The target is inosose dehydratase.

Target sequence: MNDEEWDLLTGGLNRLGRIAKEKGMVLTFHHHMGTVVQTEEEIDRFMASVDPELVFLLFDSGHLSFAGIDPEKVLRKYVDRVRHVHLKDLRKRVVEQSRNEKWSFLKGVREGTFTVPGDGDVDFAPIFKILEEADYRGWVVVEAEQDPAKANPLEYALKARKYIAKHTGL

Starting minibinder: DDDDGDIPIEEFEISDGKKKRRGIRLSITLPLGEDDGDSLVVELIFPEDPENPEENIEFFIRAAREFAEDYRERRRRRRR

Predicted structure:
């Protein structure tokens, strides 16, 4: 995206953020893979350009890790501007295969790229510590993005709950 | 996309602990161009138990669509 496209995007998001705020809603930006803002440089530019009182960050541990970005680094930088959290783990072996074979995002999901916290390769302990130190009060969603035929939802939900309880005291 | 795999939520617990409150979150993909990669994902959240959330959601969605259409139109004009 060029500078004019960036200005149009962030100006538009500020207007949408204002509408959300006036209507009692919170607008969060999701740094989703396969979109115009997904790299660390792009995230940093986006966050520097939008109004911190109008447009907030959705922190997604899985999408950052998939992009090769350290989730702890991004969270530590922006925790005071985070209003929604997706806890998503991943399997680095599958990510590497996905990259080497140039899979679509959906193909990666079907092959088991993502999993619940504690079942993959992301270290969530520093993430939980940063959220606790910042007194984060927002919603935290456990998302796995798994093929239910390959991953029993109840079994995986129990794994995630156990892991989170171990590392947070919840 | 992958957020469409989340449970549609009219209710979720507020993380502050003592009260269960209805909450709503909505994932929206803004189409900013012709290609699938020309998009942005946002989530809209009602952090408190909302009254009449449907009107506010509809108003926001219309504004978001208008923005996306305006963005795409301005990109087309720049090619001239």
């Amino acid at each position: 995206m060029n500078d004019e496209e960036w200005d149009l995007l962030t100006g538009g998001l500020n207007r949408l953020g204002r509408i959300a705020k006036e209507k009692g809603m919170v607008l969060t930006f999701h740094h989703h893979m396969g979109t115009v803002v997904q790299t660390e440089e792009e995230i940093d530019r986006f966050m520097a350009s939008v109004d911190p009182e109008l447009v907030f960050l959705l922190f997604d541990s899985g999408h950052l890790s998939f992009a090769g970005i350290d989730p702890e680094k991004v969270l530590r930088k922006y925790v005071d501007r985070v209003r929604h959290v997706h806890l998503k783990d991943l399997r680095k072996r599958v990510v590497e295969q996905s990259r080497n074979e140039k899979w679509s995002f959906l193909k990666g999901v079907r092959e088991g790229t993502f999993t619940v916290p504690g079942d993959g390769d992301v270290d969530f302990a520093p993430i939980f510590k940063i959220l606790e130190e910042a007194d984060y009060r927002g919603w935290v969603v456990v998302e796995a993005e798994q093929d239910p035929a390959k991953a029993n939802p109840l079994e995986y939900a129990l794994k995630a709950r156990k892991y989170i309880a171990k590392h947070t005291g919840l | 996309d992958d957020d469409d795999g989340d449970i549609p939520i009219e209710e979720f617990e507020i993380s502050d602990g003592k009260k269960k409150r209805r909450g709503i979150r909505l994932s929206i993909t803004l189409p900013l161009g012709e290609d699938d990669g020309d998009s942005l994902v946002v989530e809209l959240i009602f952090p408190e138990d909302p009254e009449n959330p449907e009107e506010n959601i509809e108003f926001f969605i219309r504004a978001a669509r208008e923005f996306a259409e305006d963005y795409r139109e301005r990109r087309r004009r720049r090619r001239r």

All structures here were computed, and each outcome reflects a prediction about the interface rather than a measured affinity.

The first trial made the change S39N in the binder's third strand, where serine formed a backbone-to-backbone hydrogen bond with target V36. In silico, the variant ran level with the starting design, which remained the template, meaning the best design so far. Asparagine kept the bond, and binder G37 added another to V36. Main-chain pairing probably depended little on this side chain.

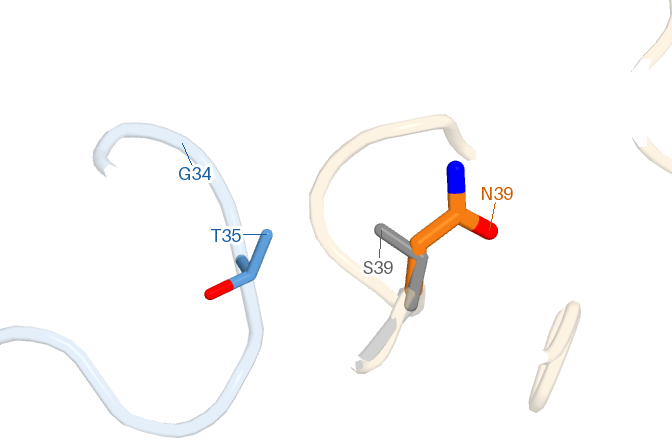
S39N near target G34 and T35, with the old side chain in gray, the new one in orange and target residues in blue. Only one of the repeated predictions is pictured each time, with dashes for its possible hydrogen bonds; only those that persist from model to model count as bonds in the text.

Next came F67H, in the binder's helix, where phenylalanine lay against L9, G12 and L13 of a target helix. This design underperformed in silico and was dropped. Histidine touched only G12. Glycine's lack of a side chain leaves room for a broad ring, and the smaller, more polar histidine likely covered the flanking leucines poorly.

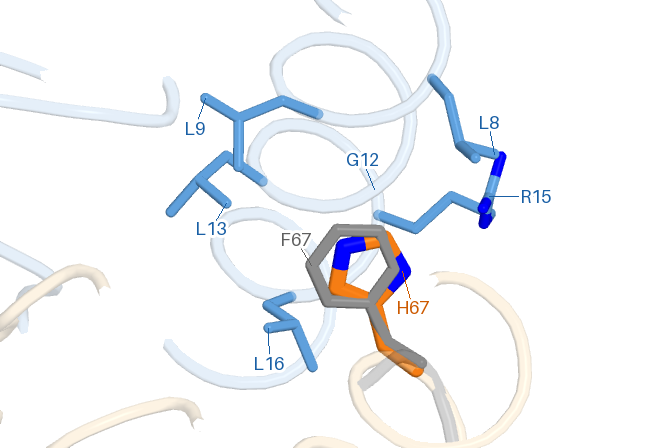
F67H with target L8, L9, G12, L13, R15 and L16.

Farther along the helix, R74I replaced an arginine that rested on target L8. Predicted affinity was essentially unchanged, and the template stayed. Isoleucine also met L8, while binder Y71 gained a hydrogen bond to the backbone of target E5. Arginine's hydrocarbon stem may have mattered more than its charge.

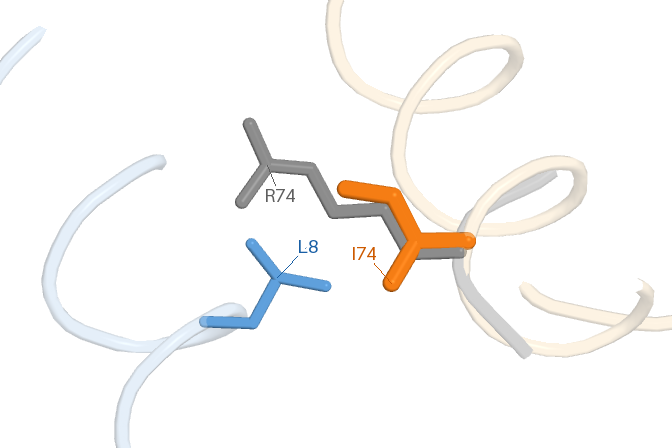
R74I beside target L8.

L40F enlarged a third-strand residue that nestled among target L13, F29, V36 and V37. The computed result was a tie, so leucine stayed. Phenylalanine kept those neighbors and also reached target L9 and F46. The pocket apparently had room for a ring, but extra contacts brought no clear benefit.

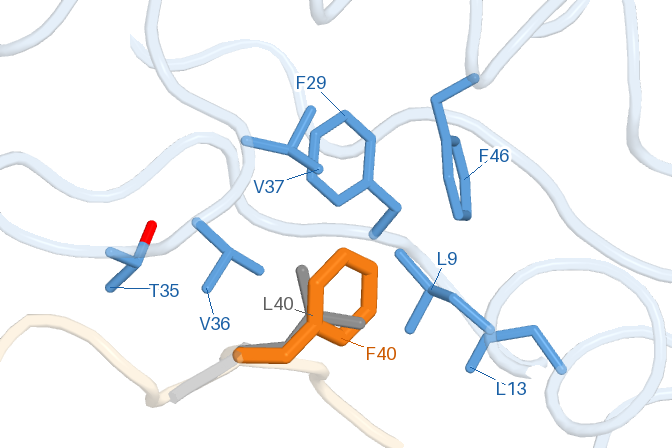
L40F among target L9, L13, F29, V36, V37 and F46.

The following trial paired D2Q, at a loop position with no stable target contact, with L40E in that same hydrophobic pocket. Together they were expected to reduce affinity, and neither was kept. Q2 made no lasting contact. E40 still met target F29, V36 and V37 and hydrogen-bonded to the V37 backbone, but both it and binder F67 lost target L13. Burying a carboxylate among nonpolar groups was the likelier cost, though the changes were not tested separately.

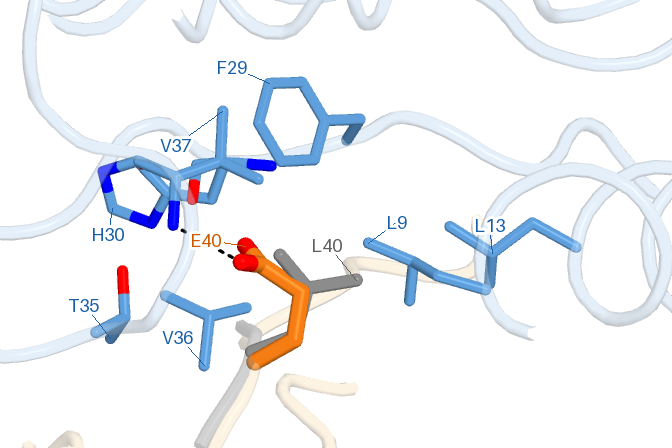
L40E with target L9, L13, F29, V36 and V37.

S15D and D38H altered binder loops, where S15 had no consistent partner and D38 only grazed target V36. The pair neither outperformed nor underperformed the template in silico and was set aside. D15 remained free. H38 settled against V36 as binder L40 lost that contact, and binder F67 picked up target L8, so gains and losses may have canceled.

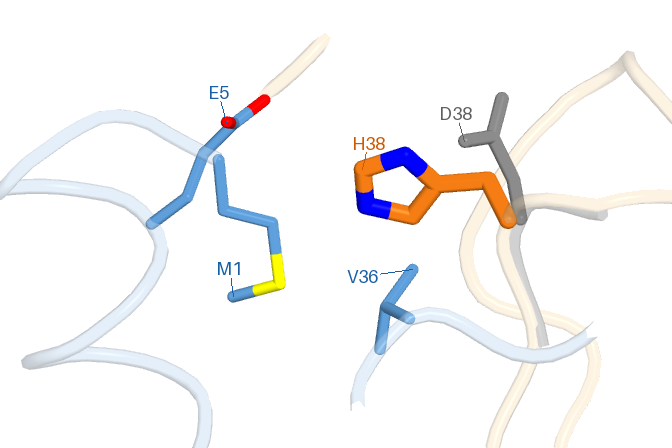
D38H near target M1, E5 and V36.

Back on the helix, Y71L replaced a tyrosine that spanned target E5, L8 and L9. The prediction was for reduced affinity, so tyrosine stayed. Leucine retained L8 and L9 but missed E5. Binder R75 now leaned on E5, while F67 lost target L13. The long aromatic side chain probably both covered this surface and helped seat the helix.

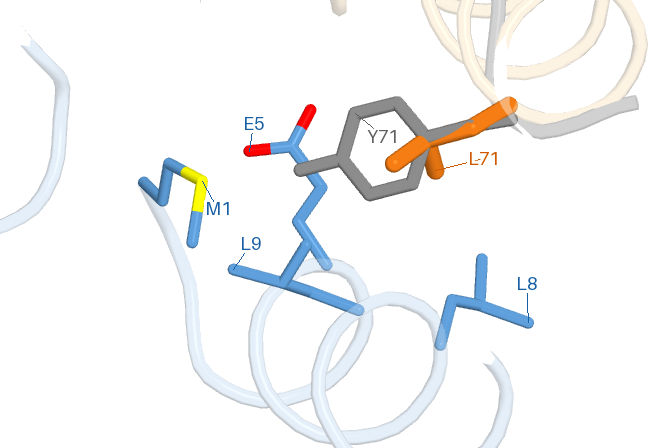
Y71L with target M1, E5, L8 and L9.

The next trial combined D6E, at a loop position without a regular partner, and F46V, where the binder's third strand touched target M25. This variant outperformed the template in silico and replaced it. E6 had no steady contact and V46 still touched M25, but the pose shifted. Binder P47 moved from target V26 to G24 and M25, F12 traded target W139 for R161, and N56 lost its hydrogen bond to the target K23 backbone. A smaller residue at 46 may have let the binder resettle, although neither change could be credited alone.

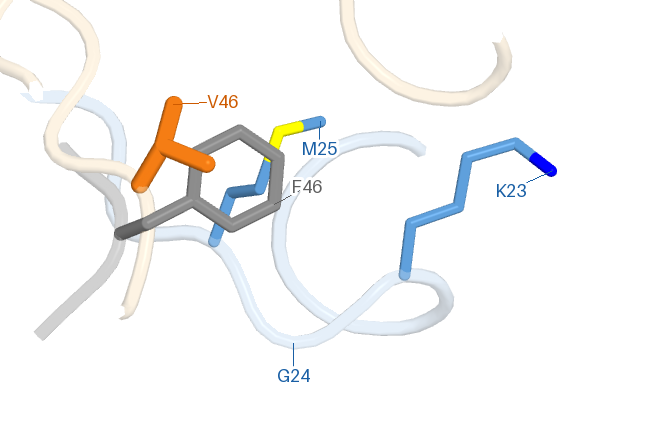
F46V beside target K23, G24 and M25.

On this new template, D1Q removed a negative charge from the binder's first residue, which had no persistent target contact. The change was expected to enhance affinity and was carried forward. Q1 found no partner either. Binder E6 formed a salt bridge with target K88 while approaching the like-charged E143, and F12 left target R161. These indirect shifts did not clearly explain the gain.

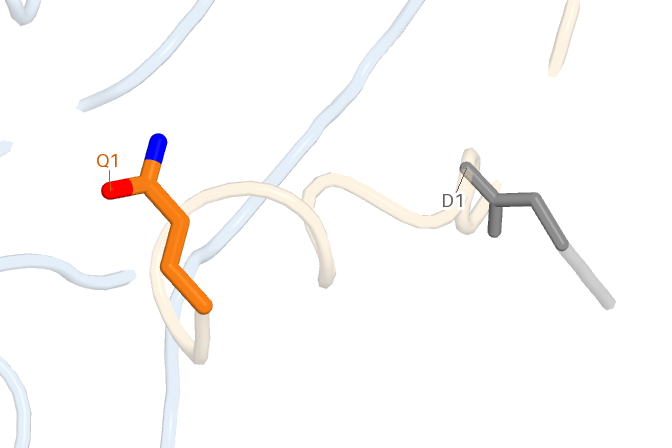
D1Q, with the old binder laid onto the new pose and no target residue close enough to draw.

S39N was then tried again, with serine still paired to the backbone of target V36. Expected affinity held steady, and serine was retained. Asparagine preserved the bond, again suggesting that the main chain did the work, while binder F12 lost a contact with target L170.

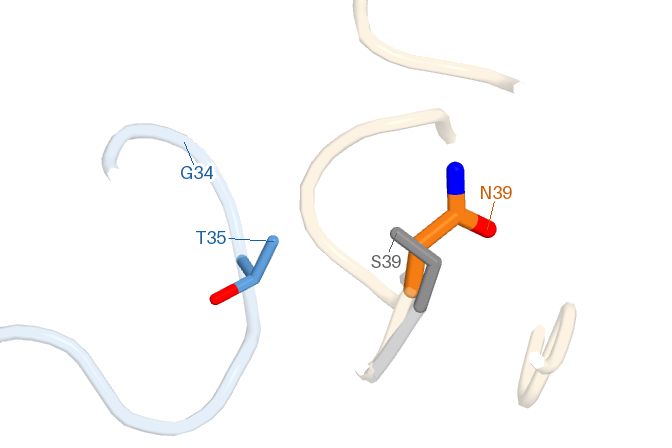
S39N on the updated template, near target G34 and T35.

I9K and E13R put positive charges into the binder's first strand. I9 had paired with the backbone of target V142 and touched V142 and A157, while E13 lay against target G138 and W139. In silico the variant matched the template and was not adopted. K9 gave up isoleucine's contacts for a salt bridge with target E143, R13 kept W139, and binder E6 lost both its bridge to target K88 and some like-charge neighbors. Electrostatic gains may have offset the lost packing and pairing.

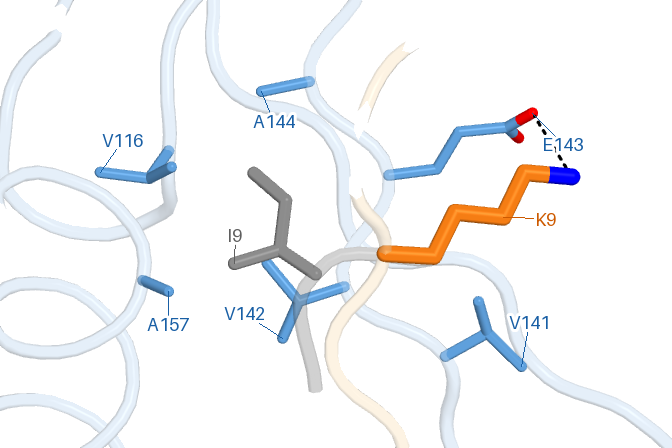
I9K with target V141, V142, E143 and A157.

F59D replaced a helix phenylalanine that contacted target I19 and K23. No real shift in affinity was predicted, and the template stood. Aspartate lost I19 but formed a salt bridge with K23. Unlike the pocket around binder position 40, this site offered a countercharge, which plausibly compensated.

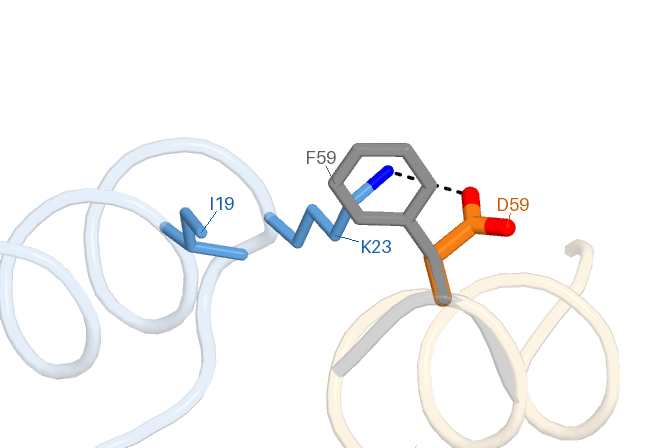
F59D beside target I19 and K23.

F59Y revisited that contact with I19 and K23, together with E6P. Binder E6 had bridged to target K88 and touched E145, but sat close to the acidic D60, E143 and E145. The computed outcome was even, so neither change was kept. P6 rested on target E143, shedding attraction and repulsion alike, and Y59 touched only K23. As with aspartate, the I19 contact seemed dispensable.

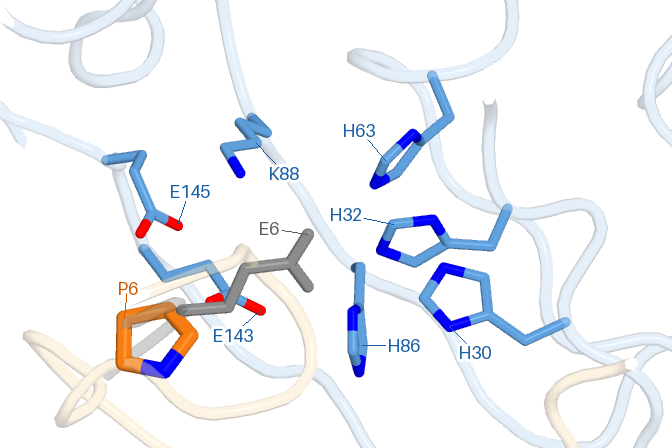
E6P near target K88, E143 and E145.

P50V changed a proline in the loop before the binder's helix, where it had no sustained target contact. Valine outperformed proline in silico, and this design became the template. V50 packed against target G24 and M25, and binder N56 gained a hydrogen bond to K23, although E6 lost target K88, P8 lost V141 and E13 lost W139. Releasing proline's backbone constraint may have let the loop bring a nonpolar side chain onto the target.

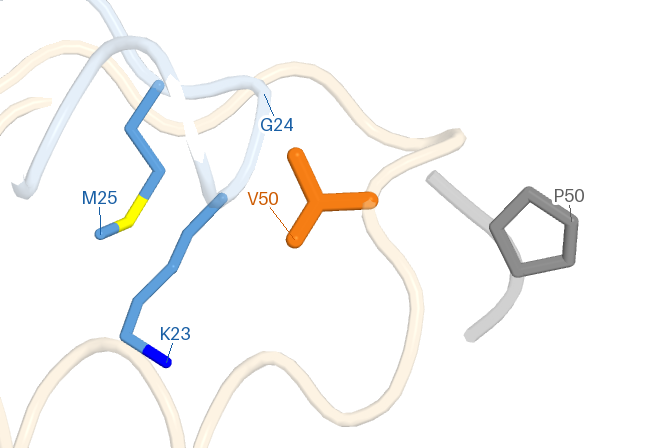
P50V near target K23, G24 and M25, with the old binder laid onto the new pose.

R21L and R79L removed a second-strand arginine lying on target W139 and a helix arginine bridged to target E5. Predicted affinity barely moved, and the arginines stayed. Neither leucine held a target contact, but binder E11 and E13 gained contacts with W139, and R75 was still available to E5. Such redundancy perhaps cushioned the losses.

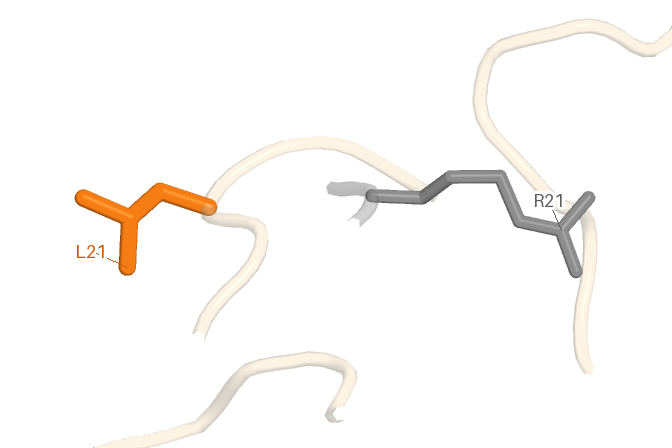
R21L, with the old binder laid onto the new pose and no target residue close enough to draw.

E13R was then made alone, replacing a glutamate that touched target R137 and sat near the like-charged D135. It performed on a par with the template in silico and was not taken up. Arginine formed a salt bridge with D135 but now faced the like-charged R137. With both signs nearby, reversing the charge probably just exchanged one conflict for another.

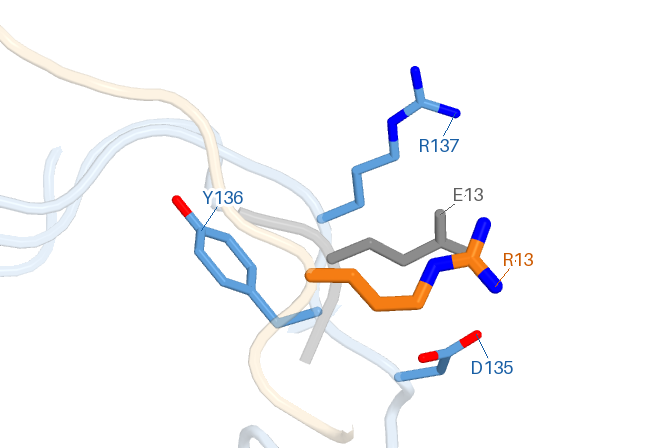
E13R with target D135, Y136 and R137.

The best design overall was therefore the template from the P50V trial, carrying D1Q, D6E, F46V and P50V. It far outperformed the starting design in silico, with a confidently predicted interface.

Final sequence: QDDDGEIPIEEFEISDGKKKRRGIRLSITLPLGEDDGDSLVVELIVPEDVENPEENIEFFIRAAREFAEDYRERRRRRRR

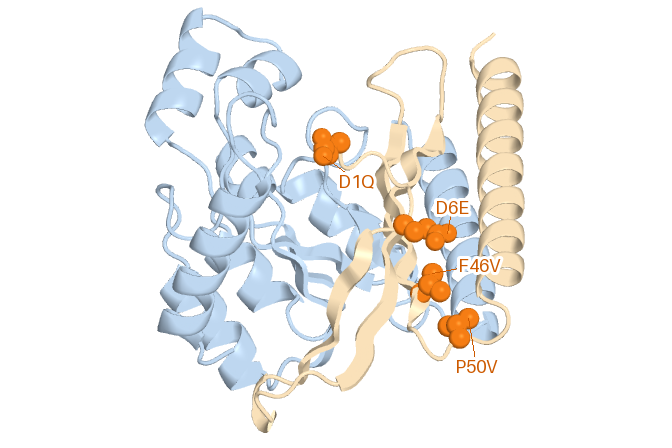
The final complex, with the target in pale blue, the binder in pale orange and side chains that differ from the start as orange spheres.

For this target, the predictions favored backbone pairing supported by hydrophobic packing. Binder positions 39, 41, 43 and 45 paired with target V36, H30, T28 and V26, while 10, 12 and 14 paired with target V140, G138 and Y136. They favored aromatic residues at binder 67 and 71 over the target helix bearing L8 to L13, and leucine or phenylalanine at 40. Near target G24 and M25, they favored valine at binder 50 and, less certainly, at 46. Glutamine beat aspartate at position 1 for unclear reasons, while 13, 39, 59 and 74 tolerated the alternatives tried. The changes to avoid were histidine at 67, leucine at 71 and probably a buried acid at 40, and adding a salt bridge was no guarantee of better predicted affinity.